Researcher: How does an antibody grip a surface where acidic and basic side chains crowd around small hydrophobic patches? That is the problem at this site, made of helices and loops, on a DUF2087 domain-containing protein from Bacillota.

The target sequence is: MDKRYVATMEEQEKVLRTFFKKGADGPIETFPSKEKRKLIILQHIITRFDQTKNYTEKEVNDVLKRIYRDFAIIRRYLIDYGFMKRNKDGSKYWVNV

The starting antibody Fv is: VH: QVQLQESGPGLVAPSQSLSITCTVSGFPRTINRINWVRQPPGKGLEWLGMILNDFFPTYNSALKSRLSISKDNSKSQVFLKMNSLHTDDTARYYCARTRQGGMKYWGQGTTVTVSS VL: DIVLTQSPASLSASVGETVTITCRASGNLEDSLAWYQQKQGKSPQLLVYYAYELADGVPSRFSGSGSGTQYSLKINSLQPDDFGSYYCQHSQGFKATFGGGTKLEIK

The predicted pose of the binder on its target:
Amino acid sequence: MDKRYVATMEEQEKVLRTFFKKGADGPIETFPSKEKRKLIILQHIITRFDQTKNYTEKEVNDVLKRIYRDFAIIRRYLIDYGFMKRNKDGSKYWVNV
Amino acid sequence: QVQLQESGPGLVAPSQSLSITCTVSGFPRTINRINWVRQPPGKGLEWLGMILNDFFPTYNSALKSRLSISKDNSKSQVFLKMNSLHTDDTARYYCARTRQGGMKYWGQGTTVTVSS
Amino acid sequence: DIVLTQSPASLSASVGETVTITCRASGNLEDSLAWYQQKQGKSPQLLVYYAYELADGVPSRFSGSGSGTQYSLKINSLQPDDFGSYYCQHSQGFKATFGGGTKLEIK
């Protein structure tokens, strides 16, 4: 677990069950505005990726499309919060946690 | 590549507790999305539970009073504990990692026999 | 909890035939269904996820179909290596459930 993002077991479970109503591999209908909730959801979302694979942007999008209709904002959050990295021209993405 | 290997006691007496370890290699950081699945001899697959992240296990509803799943990231290990064993718990026990809607990586399984 | 019922429980077929295995659910799966193959004495192997997506390295003669409460795995042009047991699996509410399995045997 990334030590920068402290949440109790009860907090994590409540957030995940609230937003992932269809289960761990299902979609969300809304994305929260509160920072702690965003981080919990992104921490779950990153577990859908292979930690050993380099992804194209299309391959990242194909994973995220199953999660949220505005998948591009999720992709941006994964980069901005440091769950993923990409190279300068955006041709390669990889898991950073 | 991600590899999983189960290790367990082999033979256990009824009413005792079972402990099985899943050792994960090729997984560079935090262990997550590890499932436990068992298969009695000649029978089908039964899901026991999953550890989703550091704090969040889930369990088969029929068995949850007897089950505990935990992990140690520093040792790259996930643990299954099952209490109050009886002979119906005889099975091959697997650990498996979910990736994107399916259990992609499986261990070879370890056989546990519950017998006097 | 959702219950998965596979049919048939066992099936005999010859090399080169096409077979279909069915997984019926007690509620809407919303395509959250996986298929696994298990050969005698081996661990299960993922064939299909999200109802239709072939896992890496799975031959295109395998395909998943269906929607709602009924899904199928189709195997075209059976090969000797395809004989074994097949399981469907659904995930709901952070839990998982397997179907009872289908044993595919050589005729």

Modeller: Every structure and binding outcome here comes from computation, not measurement. Numbering runs sequentially along each chain, without an antibody scheme. Binder residues are marked heavy or light; all others are the target's. Each round edits the best design so far, the reference.

Researcher: We begin with heavy P28S and R33I. The proline rests on Gln51, while the arginine pairs with Asp25 and touches Thr47. Would you expect this to destabilise the complex?

Modeller: Yes, it is likely much less stable. The pose shifts, the serine finds no lasting partner, and the isoleucine meets Ala24 and Asp25. Hydrocarbon beside that carboxylate may be costly, though either edit could contribute.

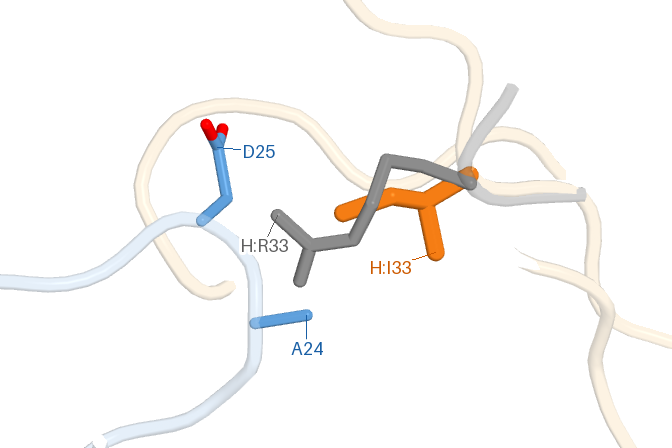
Heavy R33I near Ala24 and Asp25, with the old binder overlaid on the new pose, the old side chain gray, the new orange and target residues blue. Only one of the repeated predictions is pictured each time, with dashes for its possible hydrogen bonds; a bond that most other predictions lack is treated as absent in the text.

Researcher: Heavy R33I returns with heavy R29L, where arginine touches Val97, and light F94W, where phenylalanine covers Leu16, Arg17, Gly23 and Ala24. True or false: this makes a weaker binder.

Modeller: True, it is predicted to be far weaker. No reliable pose emerges, so contacts cannot explain why.

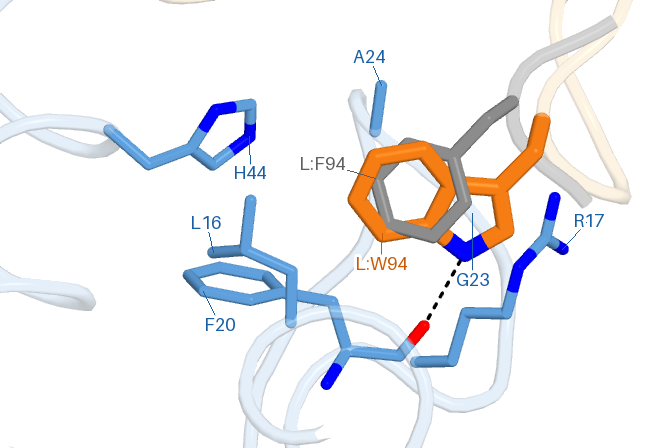
Light F94W with Leu16, Arg17, Phe20, Gly23 and Ala24.

Researcher: Heavy F27T removes a ring from Gln51, and light E30K reverses a charge paired with Lys22. Judge this variant: does binding drop?

Modeller: Yes, predicted binding drops steeply. Repulsion from Lys22 is plausible, but the binder's placement is too uncertain to tell.

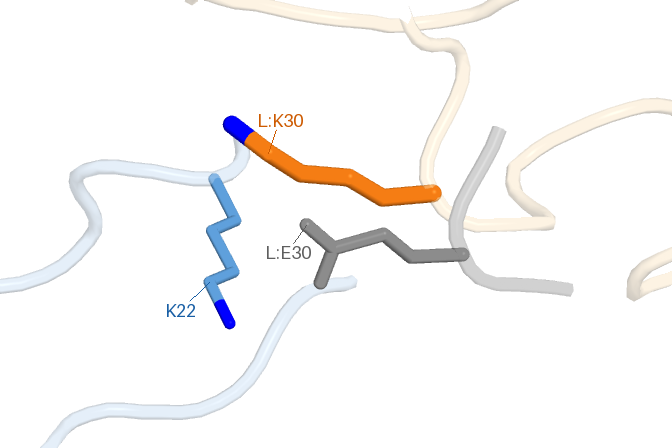
Light E30K beside Lys22.

Researcher: Light S32L replaces a serine with no lasting contact, and light F94W enlarges the ring over Leu16, Arg17, Gly23 and Ala24. How would they change engagement?

Modeller: They strengthen predicted engagement, and both enter the reference. The leucine lies against Lys22, Asp25 and Gly26. The tryptophan keeps the old contacts and adds Phe20, hydrogen bonding to its backbone as phenylalanine's ring cannot. Light Ser91 and light Gly93 also gain hydrogen bonds to Asp25 and Lys22, respectively. Together, the edits seem to fit this target loop more closely.

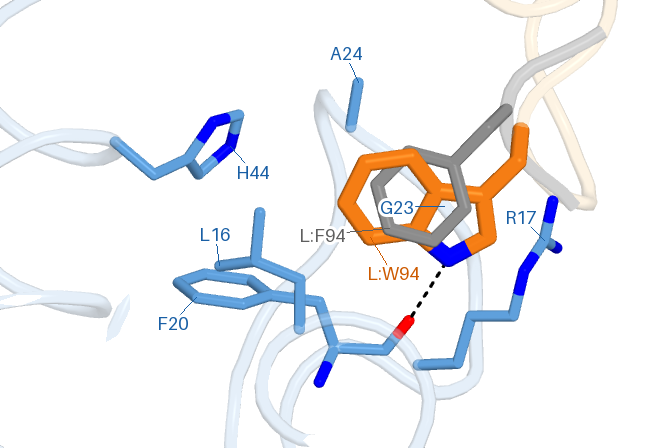
Light F94W among Leu16, Arg17, Phe20, Gly23 and Ala24.

Researcher: Light W94D replaces that tryptophan, heavy F56G removes a ring from Glu13 and Leu16, and heavy R99K alters a salt bridge partner of Asp50. Should the complex be destabilised?

Modeller: Yes, severely, by prediction. The lysine keeps the bridge, but the pose moves and the glycine only grazes Glu13 and Arg17. The aspartate holds Gly23 and Ala24 while losing Leu16, Arg17 and Phe20. Stripping two aromatics from around Leu16 probably sacrifices hydrophobic burial.

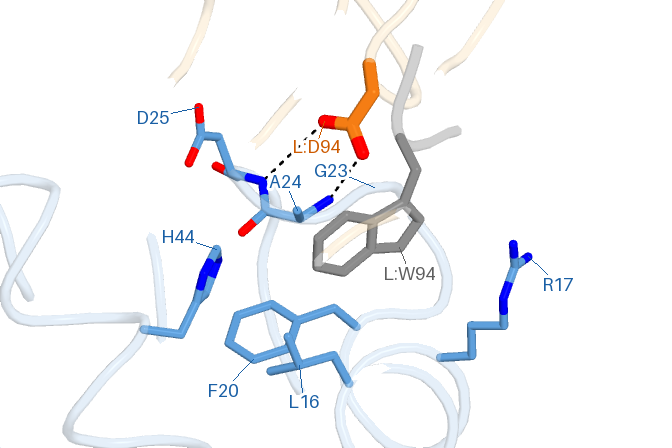
Light W94D with Leu16, Arg17, Phe20, Gly23 and Ala24.

Researcher: Heavy R33V changes the arginine on Asp25 and Thr47. Light Y50M replaces a tyrosine that bonds to the Asp25 backbone and leans on Arg66. True or false: binding weakens.

Modeller: True, modelled binding weakens. The valine retains only Thr47, and the methionine scarcely reaches Asp25 or Arg66. Losing polar partners for Asp25 and a ring against Arg66 could both matter.

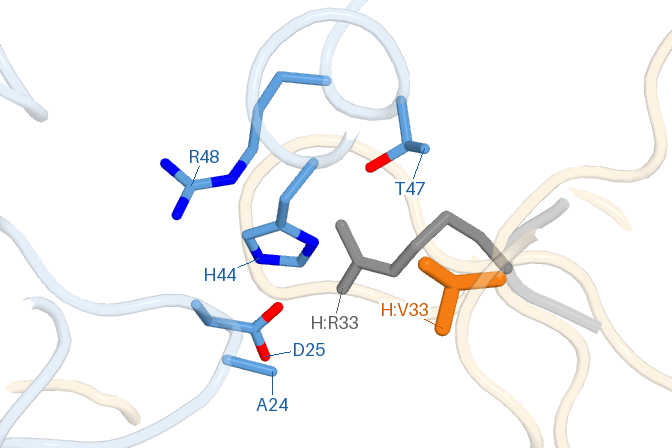
Heavy R33V near Asp25, Thr47 and Arg48.

Researcher: Take those same partners of Asp25, Thr47 and Arg66, now with heavy R33W and light Y50R. Does binding drop?

Modeller: Yes, it is predicted to drop. The tryptophan spreads over Ala24, Asp25, His44 and Thr47, hydrogen bonding to the last, but offers no countercharge. The new arginine sits beside the likewise positive Arg66. Poorer electrostatics may outweigh the added packing.

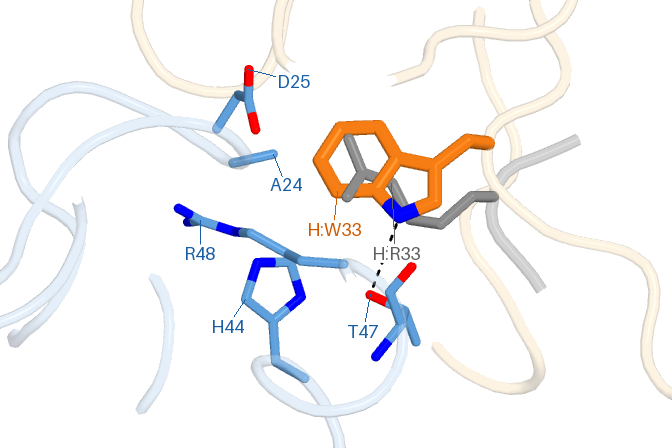
Heavy R33W with Ala24, Asp25, His44 and Thr47.

Researcher: Heavy N53S alters a hydrogen bond partner of Gln12. Heavy R99I replaces an arginine paired with Asp50 but near Lys53, and light Q92Y a glutamine skimming Lys22. How does engagement change?

Modeller: Computed engagement strengthens, making this the reference. The isoleucine settles on Phe49 and Asp50, the tyrosine lies along Lys22, and the serine just brushes Gln12. Heavy Lys104 takes over the Asp50 salt bridge. Added packing and less repulsion from Lys53 may explain it, though no single edit can be credited.

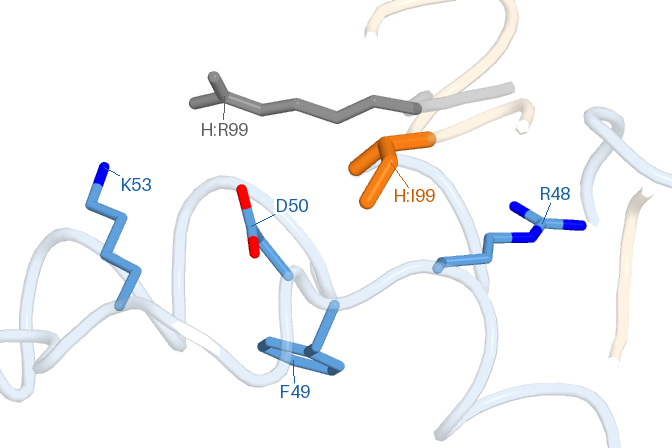
Heavy R99I with Arg48, Phe49, Asp50 and Lys53.

Researcher: Consider heavy P28S, R29L and F55G. The proline and arginine now touch Val97, the arginine also bonds to the Asn96 backbone, and the phenylalanine covers Met9 and Gln12. Would you expect destabilisation?

Modeller: No, stability likely stays about the same, so the reference stands. The leucine disengages and the glycine hardly meets Met9, but the serine's backbone bonds to Gln51. New contacts nearby, including heavy Ile31 on Ile46, may compensate.

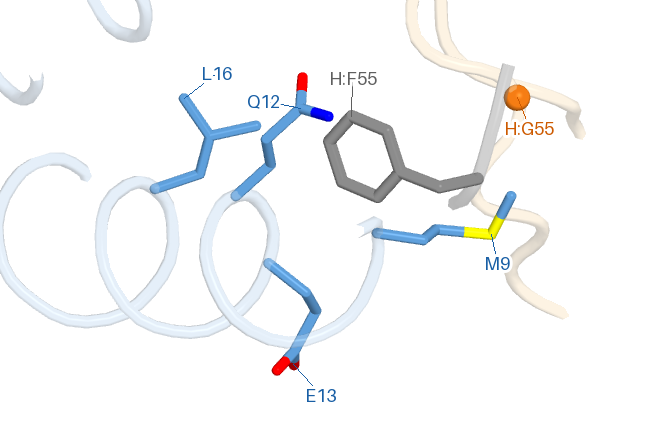
Heavy F55G near Met9 and Gln12.

Researcher: Heavy N32T, R33K and R97D all change residues touching Thr47. Heavy Arg97 bonds to its backbone, and heavy Arg33 also pairs with Asp25. True or false: this binder is weaker.

Modeller: False; predicted binding barely shifts. The lysine preserves the Asp25 bridge, the threonine grazes Gln51, and the aspartate has no stable partner. Those Thr47 contacts appear replaceable.

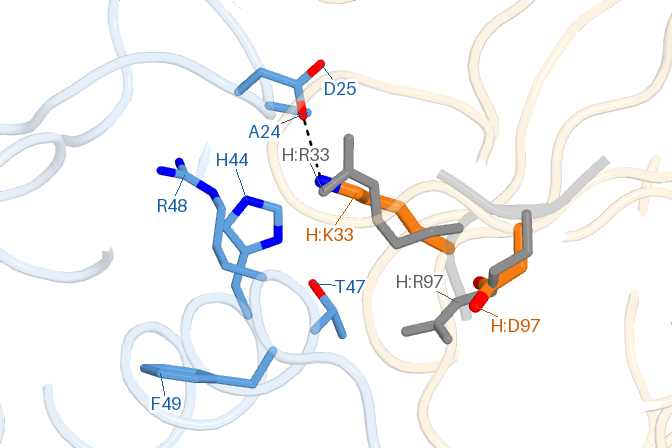
Heavy R33K and R97D with Asp25, Thr47 and Arg48.

Researcher: Heavy R29L and F55G again replace the partners of Asn96, Val97, Met9 and Gln12, while light Y92W changes the ring on Lys22. In your judgement, does binding drop?

Modeller: No, it is expected to hold steady. The leucine loses contact, and the glycine and tryptophan only skim Met9 and Lys22, respectively. Heavy Ile31 again reaches Ile46, perhaps offsetting the losses.

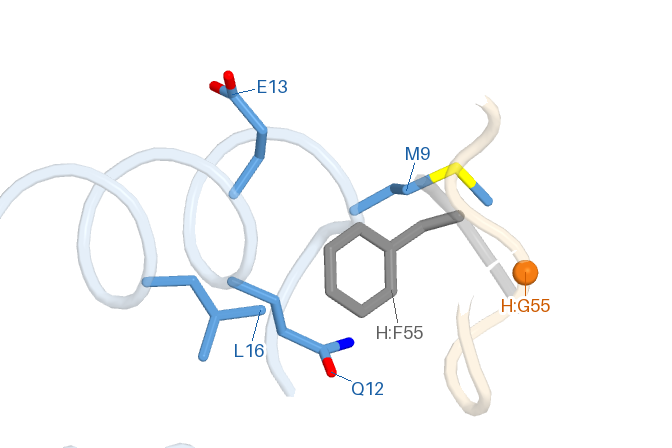
Heavy F55G with Met9, Gln12, Glu13 and Leu16.

Researcher: What happens to engagement with heavy F27S, P28L and F55I, where the old residues touch Gln51, Val97, and Met9 with Gln12, respectively?

Modeller: Modelled engagement is essentially unchanged. The serine and leucine brush Gln51, while the isoleucine keeps Met9 and Gln12, suggesting that this patch needs no aromatic ring.

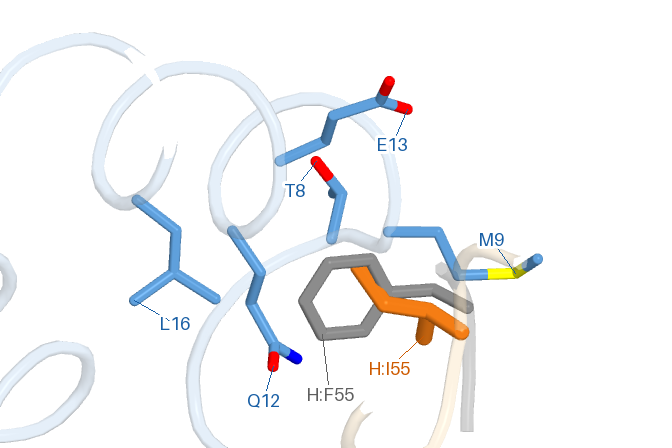
Heavy F55I beside Met9 and Gln12.

Researcher: Heavy Q100N shortens a side chain on Arg48 and Val63, and light Y52T replaces one without lasting contact. Would that destabilise the complex?

Modeller: No, stability likely stays similar. The asparagine keeps Val63 and bonds backbone to backbone with Arg48, while the threonine stays unengaged. The shorter amide seems sufficient.

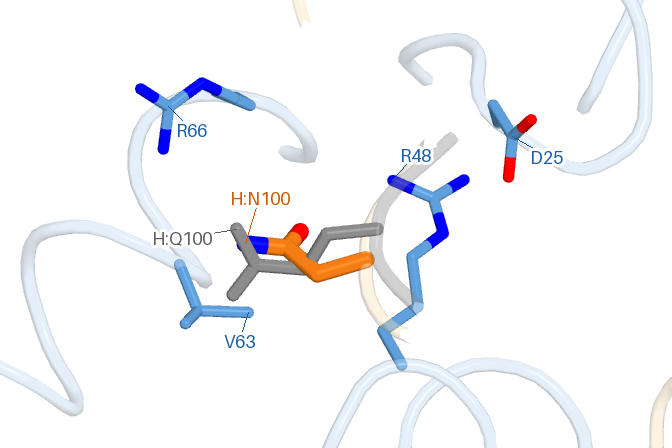
Heavy Q100N with Arg48 and Val63.

Researcher: This round has heavy N32T at the Thr47 contact, heavy S53H where serine grazes Gln12, and heavy F55Y over Met9 and Gln12. True or false: they weaken binding.

Modeller: False; computed binding hardly moves. The threonine keeps Thr47, the histidine reaches Gln43, and the tyrosine only brushes Met9. Small gains and losses may cancel.

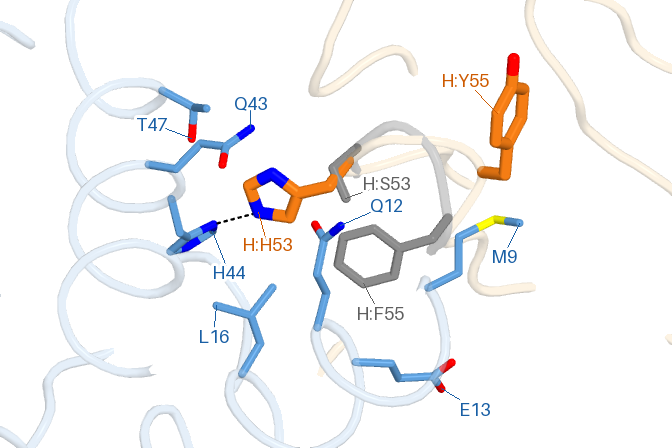
Heavy F55Y and S53H with Met9, Gln12 and Gln43.

Researcher: Heavy I99R restores arginine where isoleucine covers Phe49 and Asp50, and light E53D shortens the acid paired with Arg66. Does binding drop for this variant?

Modeller: Yes, predicted binding drops. The aspartate keeps its bridge. The arginine touches Asp50 without pairing and loses Phe49, while heavy Lys104 loses its own Asp50 bridge. That suggests isoleucine suits this spot better, although the edits are not tested separately.

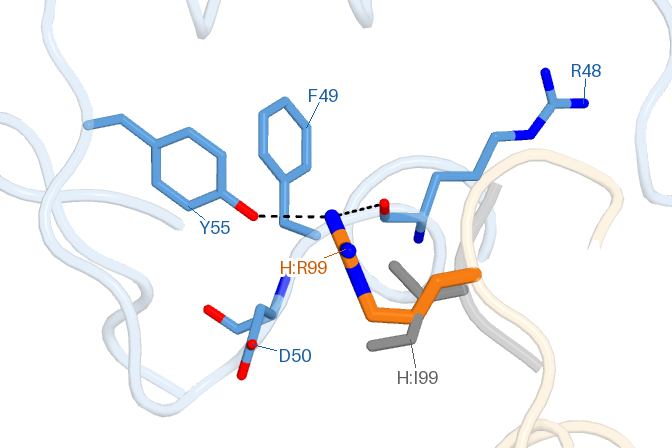
Heavy I99R near Phe49 and Asp50.

Researcher: How would heavy R29L, heavy F55Y and light Y92K alter engagement? The old residues meet Asn96 and Val97, Met9 and Gln12, and Lys22, respectively.

Modeller: They leave predicted engagement much the same. The leucine lets go, and the tyrosine and lysine retain only glancing contacts, so these positions look forgiving.

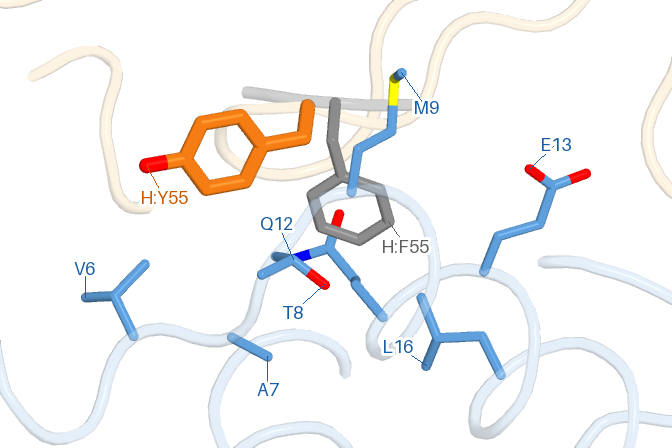
Heavy F55Y with Met9, Gln12, Glu13 and Leu16.

Researcher: Heavy G26R replaces a glycine skimming Thr52. Heavy R33S and light Y50F remove the groups bonding to Asp25, from residues that also touch Thr47 and Arg66, respectively. Do you expect a less stable complex?

Modeller: No, stability likely stays about level. The serine hydrogen bonds to Thr47, the phenylalanine keeps Arg66, and the arginine grazes Gln51. The Asp25 salt bridge thus seems dispensable here, perhaps because a polar side chain and the ring remain.

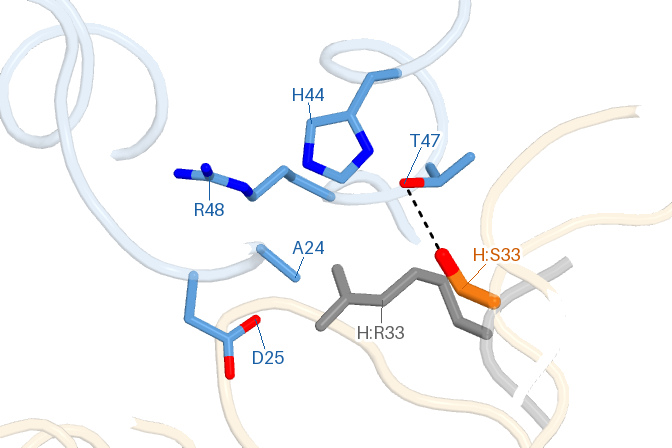
Heavy R33S near Asp25, Thr47 and Arg48.

Researcher: Heavy R97H alters a partner of the Thr47 backbone, heavy Q100F the residue on Arg48 and Val63, and light Y50E the tyrosine on Asp25 and Arg66. True or false: the binder becomes weaker.

Modeller: True, far weaker by prediction. The glutamate pairs with Arg66, but the Asp25 backbone bond disappears, the histidine disengages, and the phenylalanine merely skims Arg48, Asp50 and Tyr55. A new salt bridge apparently cannot repay the combined losses.

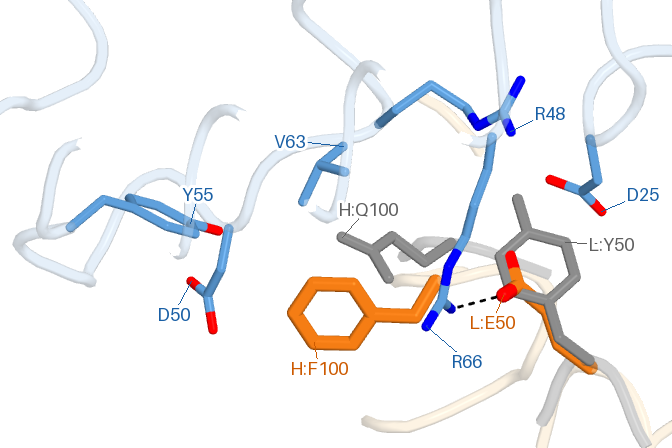
Heavy Q100F and light Y50E with Asp25, Arg48, Val63 and Arg66.

Researcher: Which design is best overall?

Modeller: The reference from round eight, predicted to bind far better than the start, with a confidently modelled interface. It carries heavy N53S and R99I, and light S32L, Q92Y and F94W.

Its sequence is: VH: QVQLQESGPGLVAPSQSLSITCTVSGFPRTINRINWVRQPPGKGLEWLGMILSDFFPTYNSALKSRLSISKDNSKSQVFLKMNSLHTDDTARYYCARTIQGGMKYWGQGTTVTVSS VL: DIVLTQSPASLSASVGETVTITCRASGNLEDLLAWYQQKQGKSPQLLVYYAYELADGVPSRFSGSGSGTQYSLKINSLQPDDFGSYYCQHSYGWKATFGGGTKLEIK

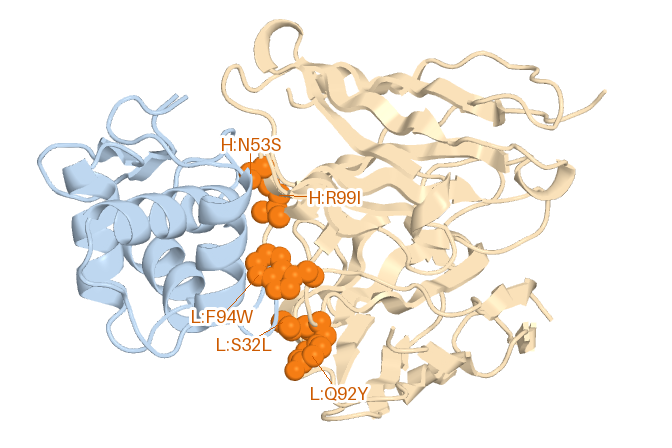
The final complex, with the target pale blue, the binder pale orange and side chains differing from the start as orange spheres.

Researcher: What does this target want from a binder?

Modeller: The predictions favor close packing bordered by polar partners, though grouped edits make each assignment an inference. They favor tryptophan at light 94 over Leu16 and Phe20, leucine at light 32 against Asp25 and Gly26, and isoleucine at heavy 99 on Phe49. Rings seem worth keeping at heavy 56 and light 50, as does a polar residue at heavy 33, where arginine, lysine and serine all serve. Light Glu30, light Glu53 and heavy Lys104 supply countercharges for Lys22, Arg66 and Asp50, respectively. Heavy 28, 29 and 55 and light 92 tolerate variety in the final design.

The predictions argue against hydrophobic residues at heavy 33, removing both aromatics around Leu16, and positive charges at light 30 or light 50, where they would face the target's own.